The target is an S-layer protein SbsC C-terminal domain-containing protein, possibly a single domain of it.

Target sequence: MTSLTVTSVAGSTSGSTAITVEPGLSSGNSYKYKTAANPTMPSTGQECKTGYTAWKGTDDIAATAGQKIVVAEVDANNKCVGAGMTAVTVKE

Starting antibody Fv, with heavy and light chains each numbered sequentially: VH: QVQLVESGGGVVQPGRSLRLSCAASGFDFRRDIMHWVRQAPGKGLEWVAVIFGGGDVQYYADSVKGRFTISRDNSKNTLYLQMNSLRAEDTAVYYCARRPFLGYSSNREGGIWGQGTMVTVSS VL: DIQMTQSPSTLSASVGDRVTITCRASQSIGENLAWYQQKPGKAPKLLIYKADILESGVPLRFSGSGSGTEFTLTISSLQPDDFATYYCQQLFRGYTFGQGTKVEIK

This is the structural model for those sequences.
């Protein structure tokens, strides 16, 4: 499983965070994310469906101060091929 | 017009320190991953360091780790490279560059580079 | 560190030639590869990112391909403006450059 570097800065609007992920998406894959106080990292090949939100990699994400975010890279079957986590910085 | 302008280069003796600055304009600097890349005279490009948007995540090439520190001041749209314990092999043009593609952005990758600042380390 | 090896180091070509430059990674980097053009005394210019995506404003004669460990930059019909040095860079871990390929006039 690829280890993703996930970082957060305050988003553009109140209650949002801006997320940067490296390395970039492999062709045919997409991002999913989950926010929670103590989210669990997915395992390789885990289906990232329930509790995950699709994300194009461009939009700010709604979040609450004190949360962490898990970003997963998934294949066409929503199976995890990479993941990373960070504490979120949210615009007040 | 997106622009990066380096400054702070010069001639210094081995063992001394130098701080480079890179002024950014025309884009949302605080979100972007920024790099320092150097090029010794007549040689190829060598990646030096990277810093992520919030400034909390940095990585360094092995050749500079422990001697160089990358940092940023998002309120001033400025990237820095603190170079300590300089050696002759650090002699190069130093470029700042915005990361070629962004994980959170839909913008085409802005491979934006400054024009460089020369650092010469010689006795 | 992920080592990037370019070939050839120097290439002589004429206007109109098809030029192919290769870059090999010491381990898989997916599509996390960029290609740059550099002319003497100038900063590098991004041509291609994510292995095969052309940067805005770059002529269509440039193309990139590959994934994993093997990548190519192709210039379909070399023009006078294309005589330069070309670099690949991996952006997977540690951001290393290849050693460069100088394209010279024959």

All structures and changes in binding described here are computed from modelled interfaces, not measured.

## Round 1: heavy F52N and R99H

Heavy F52 lies against target T5, T7, T20 and E22, while heavy R99 forms a salt bridge with E22. Swapping them for asparagine and histidine is strongly disfavored by the calculation. No reliable pose emerges. Losing a broad aromatic surface and a positive charge together probably undermines the site around E22.

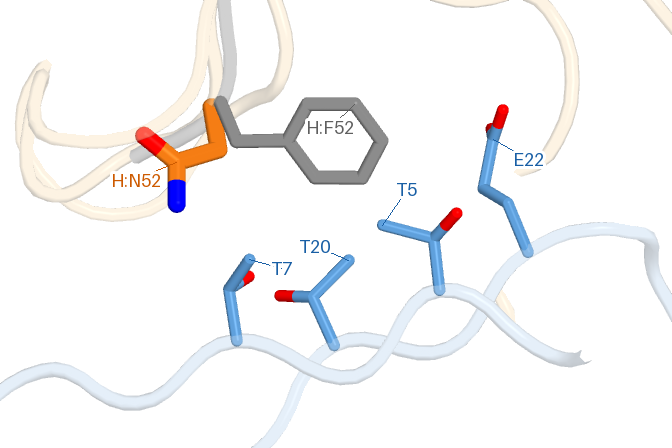
Heavy F52N overlaid on the earlier pose near target T5, T7, T20 and E22, with the old side chain gray, the new one orange and the target's residues blue. The close-ups each come from a single predicted structure, whose polar contacts are dashed; the text follows the consensus of the predictions, so the two can differ.

## Round 2: light G30R

Light G30, in CDR-L1, has no consistent contact with the target. Arginine here leaves predicted binding about the same, and the swap is not kept. It hydrogen-bonds to target T2 and S26 and pairs with E73. However, light E31 loses its bond to the target S27 backbone and heavy F52 leaves T20, so gains and losses may cancel.

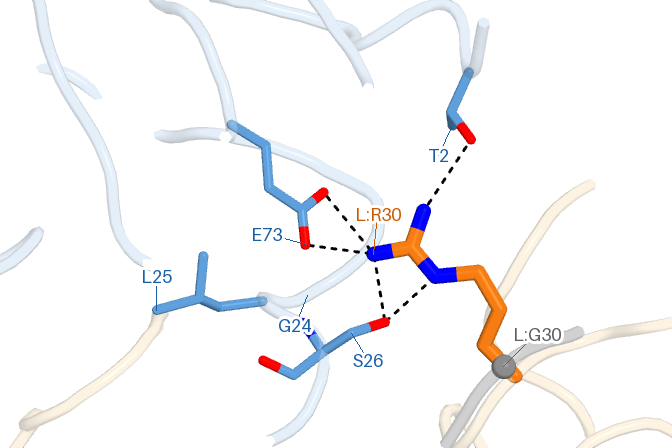
Light G30R with target T2, G24, L25, S26 and E73.

## Round 3: heavy R30W and light K50W

Heavy R30 and light K50 hydrogen-bond to the target backbone, at A10 and L25 respectively. Tryptophan at both positions is predicted to impair binding. Heavy W30 rests on target V9 and A10, light W50 finds no lasting partner, and the pose shifts, loosening the packing around E22. Bulky rings seem a poor substitute for these flexible hydrogen-bond donors.

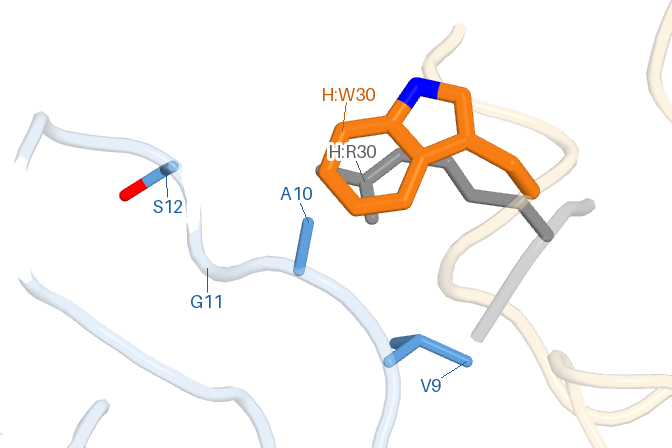
Heavy R30W with target V9, A10, G11 and S12.

## Round 4: light K50L

This swap changes only light K50, the CDR-L2 partner of the target L25 backbone. The calculation strongly disfavors it. Leucine merely grazes L25, and heavy F52 loses contact with target T20. An exposed backbone carbonyl suits a donor such as lysine, and leucine's side chain cannot supply one.

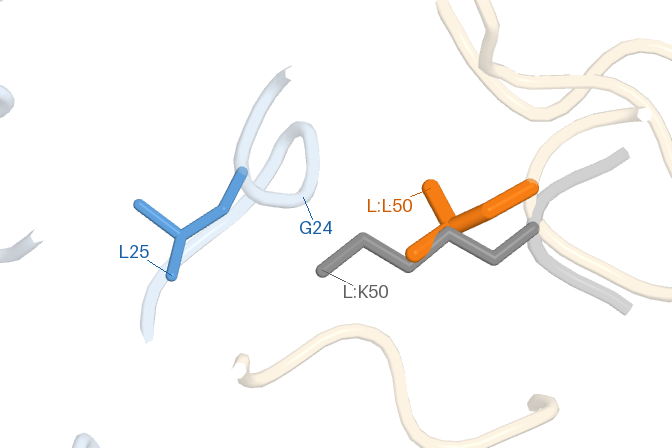
Light K50L with target G24 and L25.

## Round 5: heavy F52M and Y104E

Heavy F52 covers target T5, T7, T20 and E22. Heavy Y104, in CDR-H3, touches target I19, T20 and W55 and makes a backbone hydrogen bond with T58. Together, the swaps are predicted to impair binding. The pose shifts: methionine keeps the phenylalanine's contacts except T20, while glutamate moves to target L25 and K56. Heavy R31 also loses its bond to target S12. Either lost ring could be responsible.

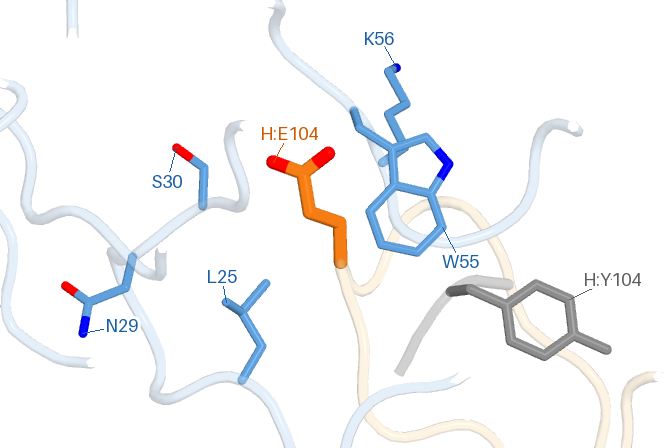
Heavy Y104E, with the old binder overlaid on the new pose, near target L25, N29, S30, W55 and K56.

## Round 6: heavy G53A and F101L, light N32D and K50R

Heavy G53 brushes target V9, and heavy F101 has no regular partner. Light N32 and K50 bond to the backbone of target G24 and L25. The combination is predicted to impair binding severely, and no dependable pose is found. Aspartate lacks asparagine's side-chain donor, which may matter beside backbone carbonyls, but no one swap can be blamed.

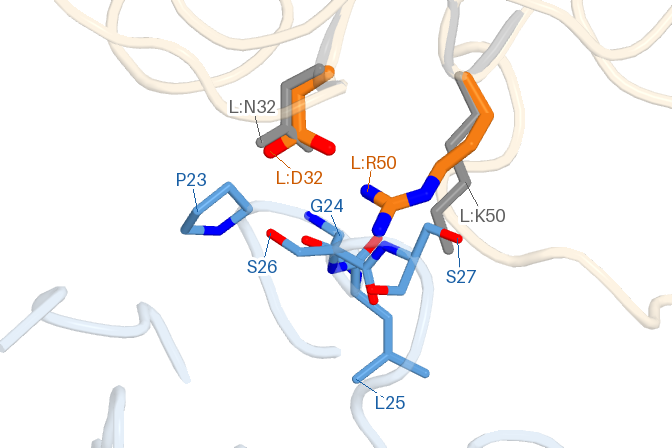
Light N32D and K50R overlaid on the earlier pose near target P23, G24, L25, S26 and S27.

## Round 7: heavy R31I, V57H and Y59Q, light L91M

Heavy R31 hydrogen-bonds to target S12 and forms a salt bridge with D60. Heavy V57 sits against target T7, heavy Y59 skims T5, and light L91 skims E22 and P23. This set is disfavored by the calculation. Isoleucine settles on target V9 and histidine on T5, while the other two stay marginal. Giving up the arginine's polar contacts is a plausible cost, though it is not tested alone.

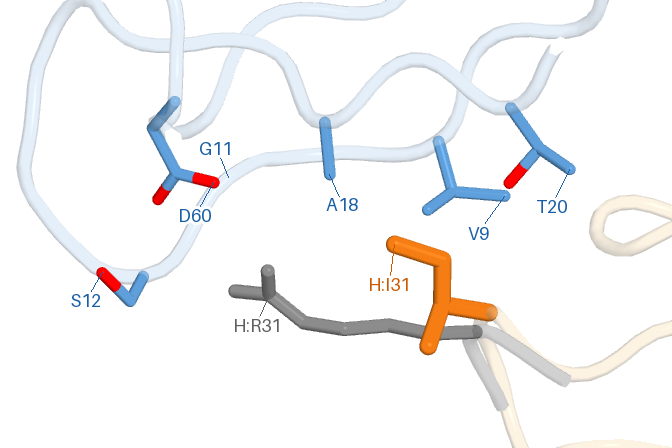
Heavy R31I with target V9, G11, S12, A18, T20 and D60.

## Round 8: heavy G54E, V57L, Y59L and S105N

Of these heavy residues, only V57 makes firm contact, with target T7. G54 lies lightly against target V9, Y59 against T5, and S105 against G57 and T58. Binding is predicted to suffer greatly from the swaps. With no trustworthy pose, the cause is unclear, although larger side chains at heavy 54 and 57 might crowd the target strand.

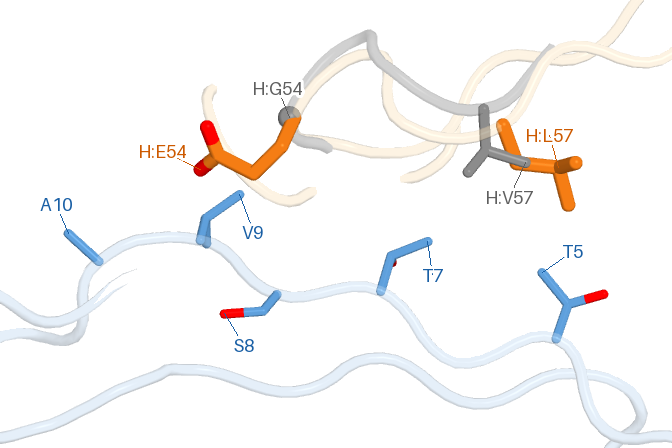
Heavy V57L and G54E overlaid on the earlier pose near target T5, T7, S8, V9 and A10.

## Round 9: heavy F52L, G103I and Y104K, light F92G

Heavy F52 and Y104 both touch target T20 and its surroundings, light F92 covers target T2 and P23, and heavy G103 just reaches target Y31 and G57. The calculation heavily disfavors these swaps and cannot place the antibody with confidence. Removing three aromatic rings at once probably strips away too much packing surface.

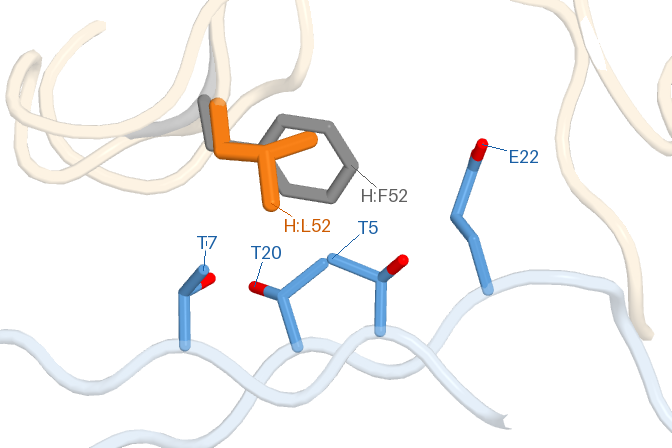
Heavy F52L overlaid on the earlier pose near target T5, T7, T20 and E22.

## Round 10: heavy G53P

Heavy G53, next to F52 in CDR-H2, makes only glancing contact with target V9. Proline is predicted to improve binding, and this variant becomes the working design. The new ring lies against target T20. It adds compact nonpolar surface and may also stiffen the loop in a useful shape.

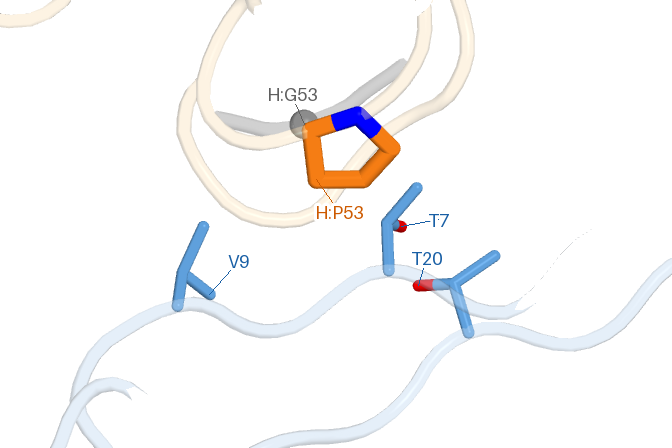
Heavy G53P with target T7, V9 and T20.

## Round 11: heavy S105E and light N32Q

In the working design, heavy S105 has no stable contact, and light N32 bonds to the target G24 backbone. The pair of swaps is favored by the calculation, and both are carried forward. Glutamine lies along target P23 and G24 and bonds to the backbone of G24 and L25, while glutamate stays free of the target. The longer amide's reach is the likelier explanation, though the two effects are not separated.

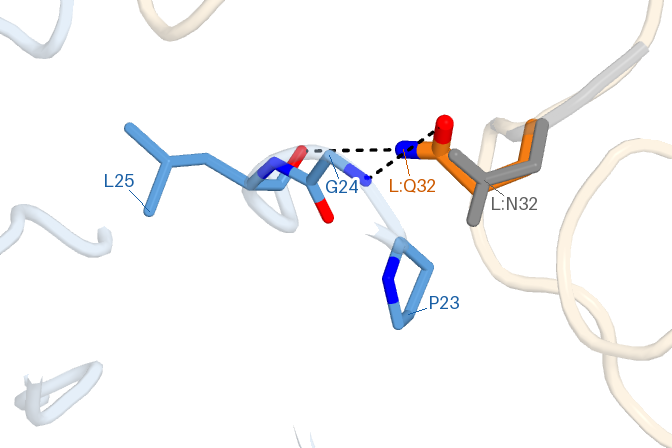
Light N32Q with target P23, G24 and L25.

## Round 12: heavy R31W and Y104H

Heavy R31 still engages target S12 and D60, whereas heavy Y104 is now modelled against target L25, Y31, K56 and G57. These swaps are predicted to impair binding, so the working design stands. In a shifted pose, tryptophan touches target S12 and bonds to the A10 backbone, which heavy R30 releases. Histidine hydrogen-bonds to target D60. The new contacts apparently do not repay the lost salt bridge and packing.

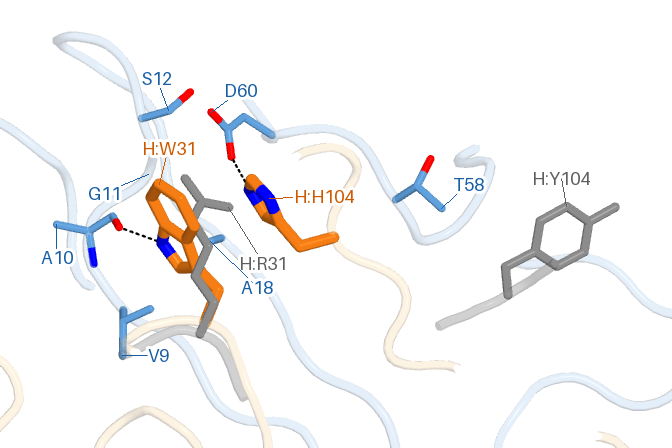
Heavy R31W and Y104H with target V9, A10, G11, S12, A18, T58 and D60.

## Round 13: heavy F101Y and L102G, light G30R and E31D

Heavy F101 and light G30 lack steady partners, heavy L102 grazes target T58, and light E31 bonds to the target S27 backbone. The calculation favors the combination, and all four swaps join the working design.

Light R30 pairs with target E73 and bonds to T2 and the V81 backbone. Light D31 keeps the S27 backbone bond, adds another to that serine and touches S26. Neither new heavy residue holds a contact. Since light G30R alone made no clear difference in round 2, the shorter aspartate may let arginine bind without sacrificing S27, but the heavy swaps or the changed background could also contribute.

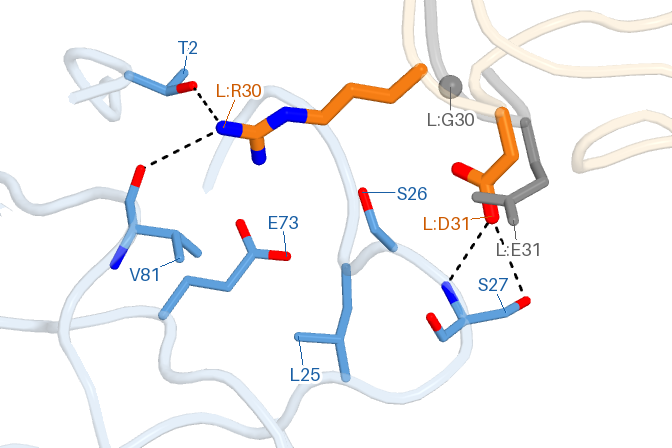
Light E31D and G30R with target T2, L25, S26, S27, E73 and V81.

## Round 14: heavy R99L

Heavy R99 now bonds to the target V21 backbone as well as lying against E22 and forming a salt bridge with it. Leucine is predicted to impair binding and is not kept. It makes no sustained contact. Heavy Y101 steps in at target T20, V21 and E22, perhaps softening the loss, but tyrosine cannot replace the positive charge.

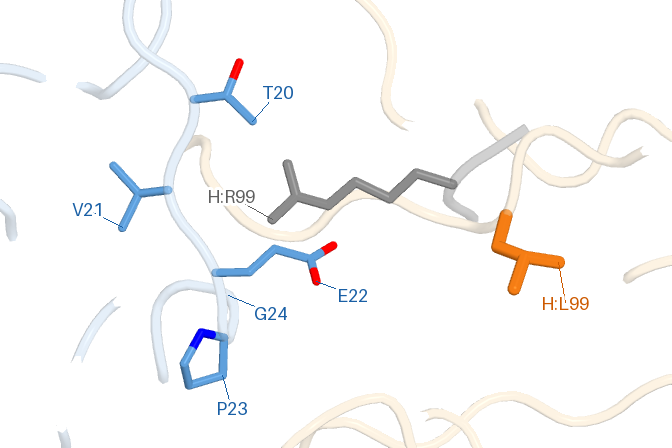
Heavy R99L with target T20, V21, E22, P23 and G24.

## Round 15: heavy R99E

The same arginine, partner to target V21 and E22, is swapped for glutamate. This is strongly disfavored by the calculation, and the working design is unchanged. The new carboxylate sits close to that of target E22. Leucine only removes an attraction, whereas glutamate adds repulsion, which likely explains the larger penalty.

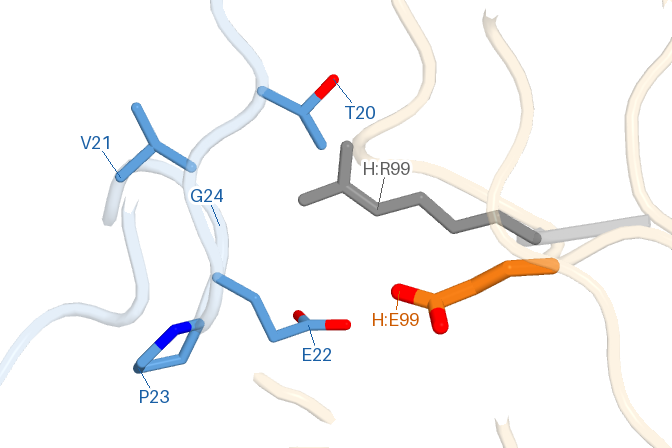
Heavy R99E with target T20, V21, E22, P23 and G24.

## What the target wants

The best design is the one from round 13, carrying heavy G53P, F101Y, L102G and S105E and light G30R, E31D and N32Q. Its modelled interface is confident, and it is predicted to bind far better than the start.

Final sequence: VH: QVQLVESGGGVVQPGRSLRLSCAASGFDFRRDIMHWVRQAPGKGLEWVAVIFPGGDVQYYADSVKGRFTISRDNSKNTLYLQMNSLRAEDTAVYYCARRPYGGYESNREGGIWGQGTMVTVSS VL: DIQMTQSPSTLSASVGDRVTITCRASQSIRDQLAWYQQKPGKAPKLLIYKADILESGVPLRFSGSGSGTEFTLTISSLQPDDFATYYCQQLFRGYTFGQGTKVEIK

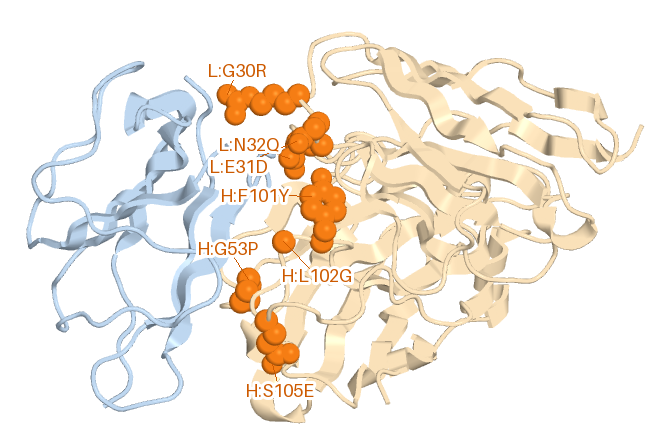
The whole final complex, with the target pale blue, the binder pale orange and side chains that differ from the start as orange spheres.

The predictions favor a positive charge at heavy 99 facing target E22, supported by a hydrogen bond from light Y95. Beside it, the threonine-rich strands suit nonpolar packing from heavy I33, F52 and V57, with compact proline at heavy 53. Rings at heavy 104 and light 92 appear worth keeping, although they and F52 are changed only in combinations, and the modelled partners of Y104 vary.

Along the target loop from G24 to S27, the predictions favor hydrogen bonding: lysine at light 50 and, as parts of combined swaps, glutamine at light 32 and aspartate at light 31. Arginines hold the edges, with heavy R30 at the target A10 backbone, heavy R31 at S12 and D60, and light R30 at E73, although that last bridge brings no predicted gain alone.

The clearest things to avoid are a negative charge beside target E22 and leucine in place of heavy R99 or light K50. Combinations that remove interface rings or trade the heavy CDR-H1 arginines for hydrophobic bulk are also disfavored.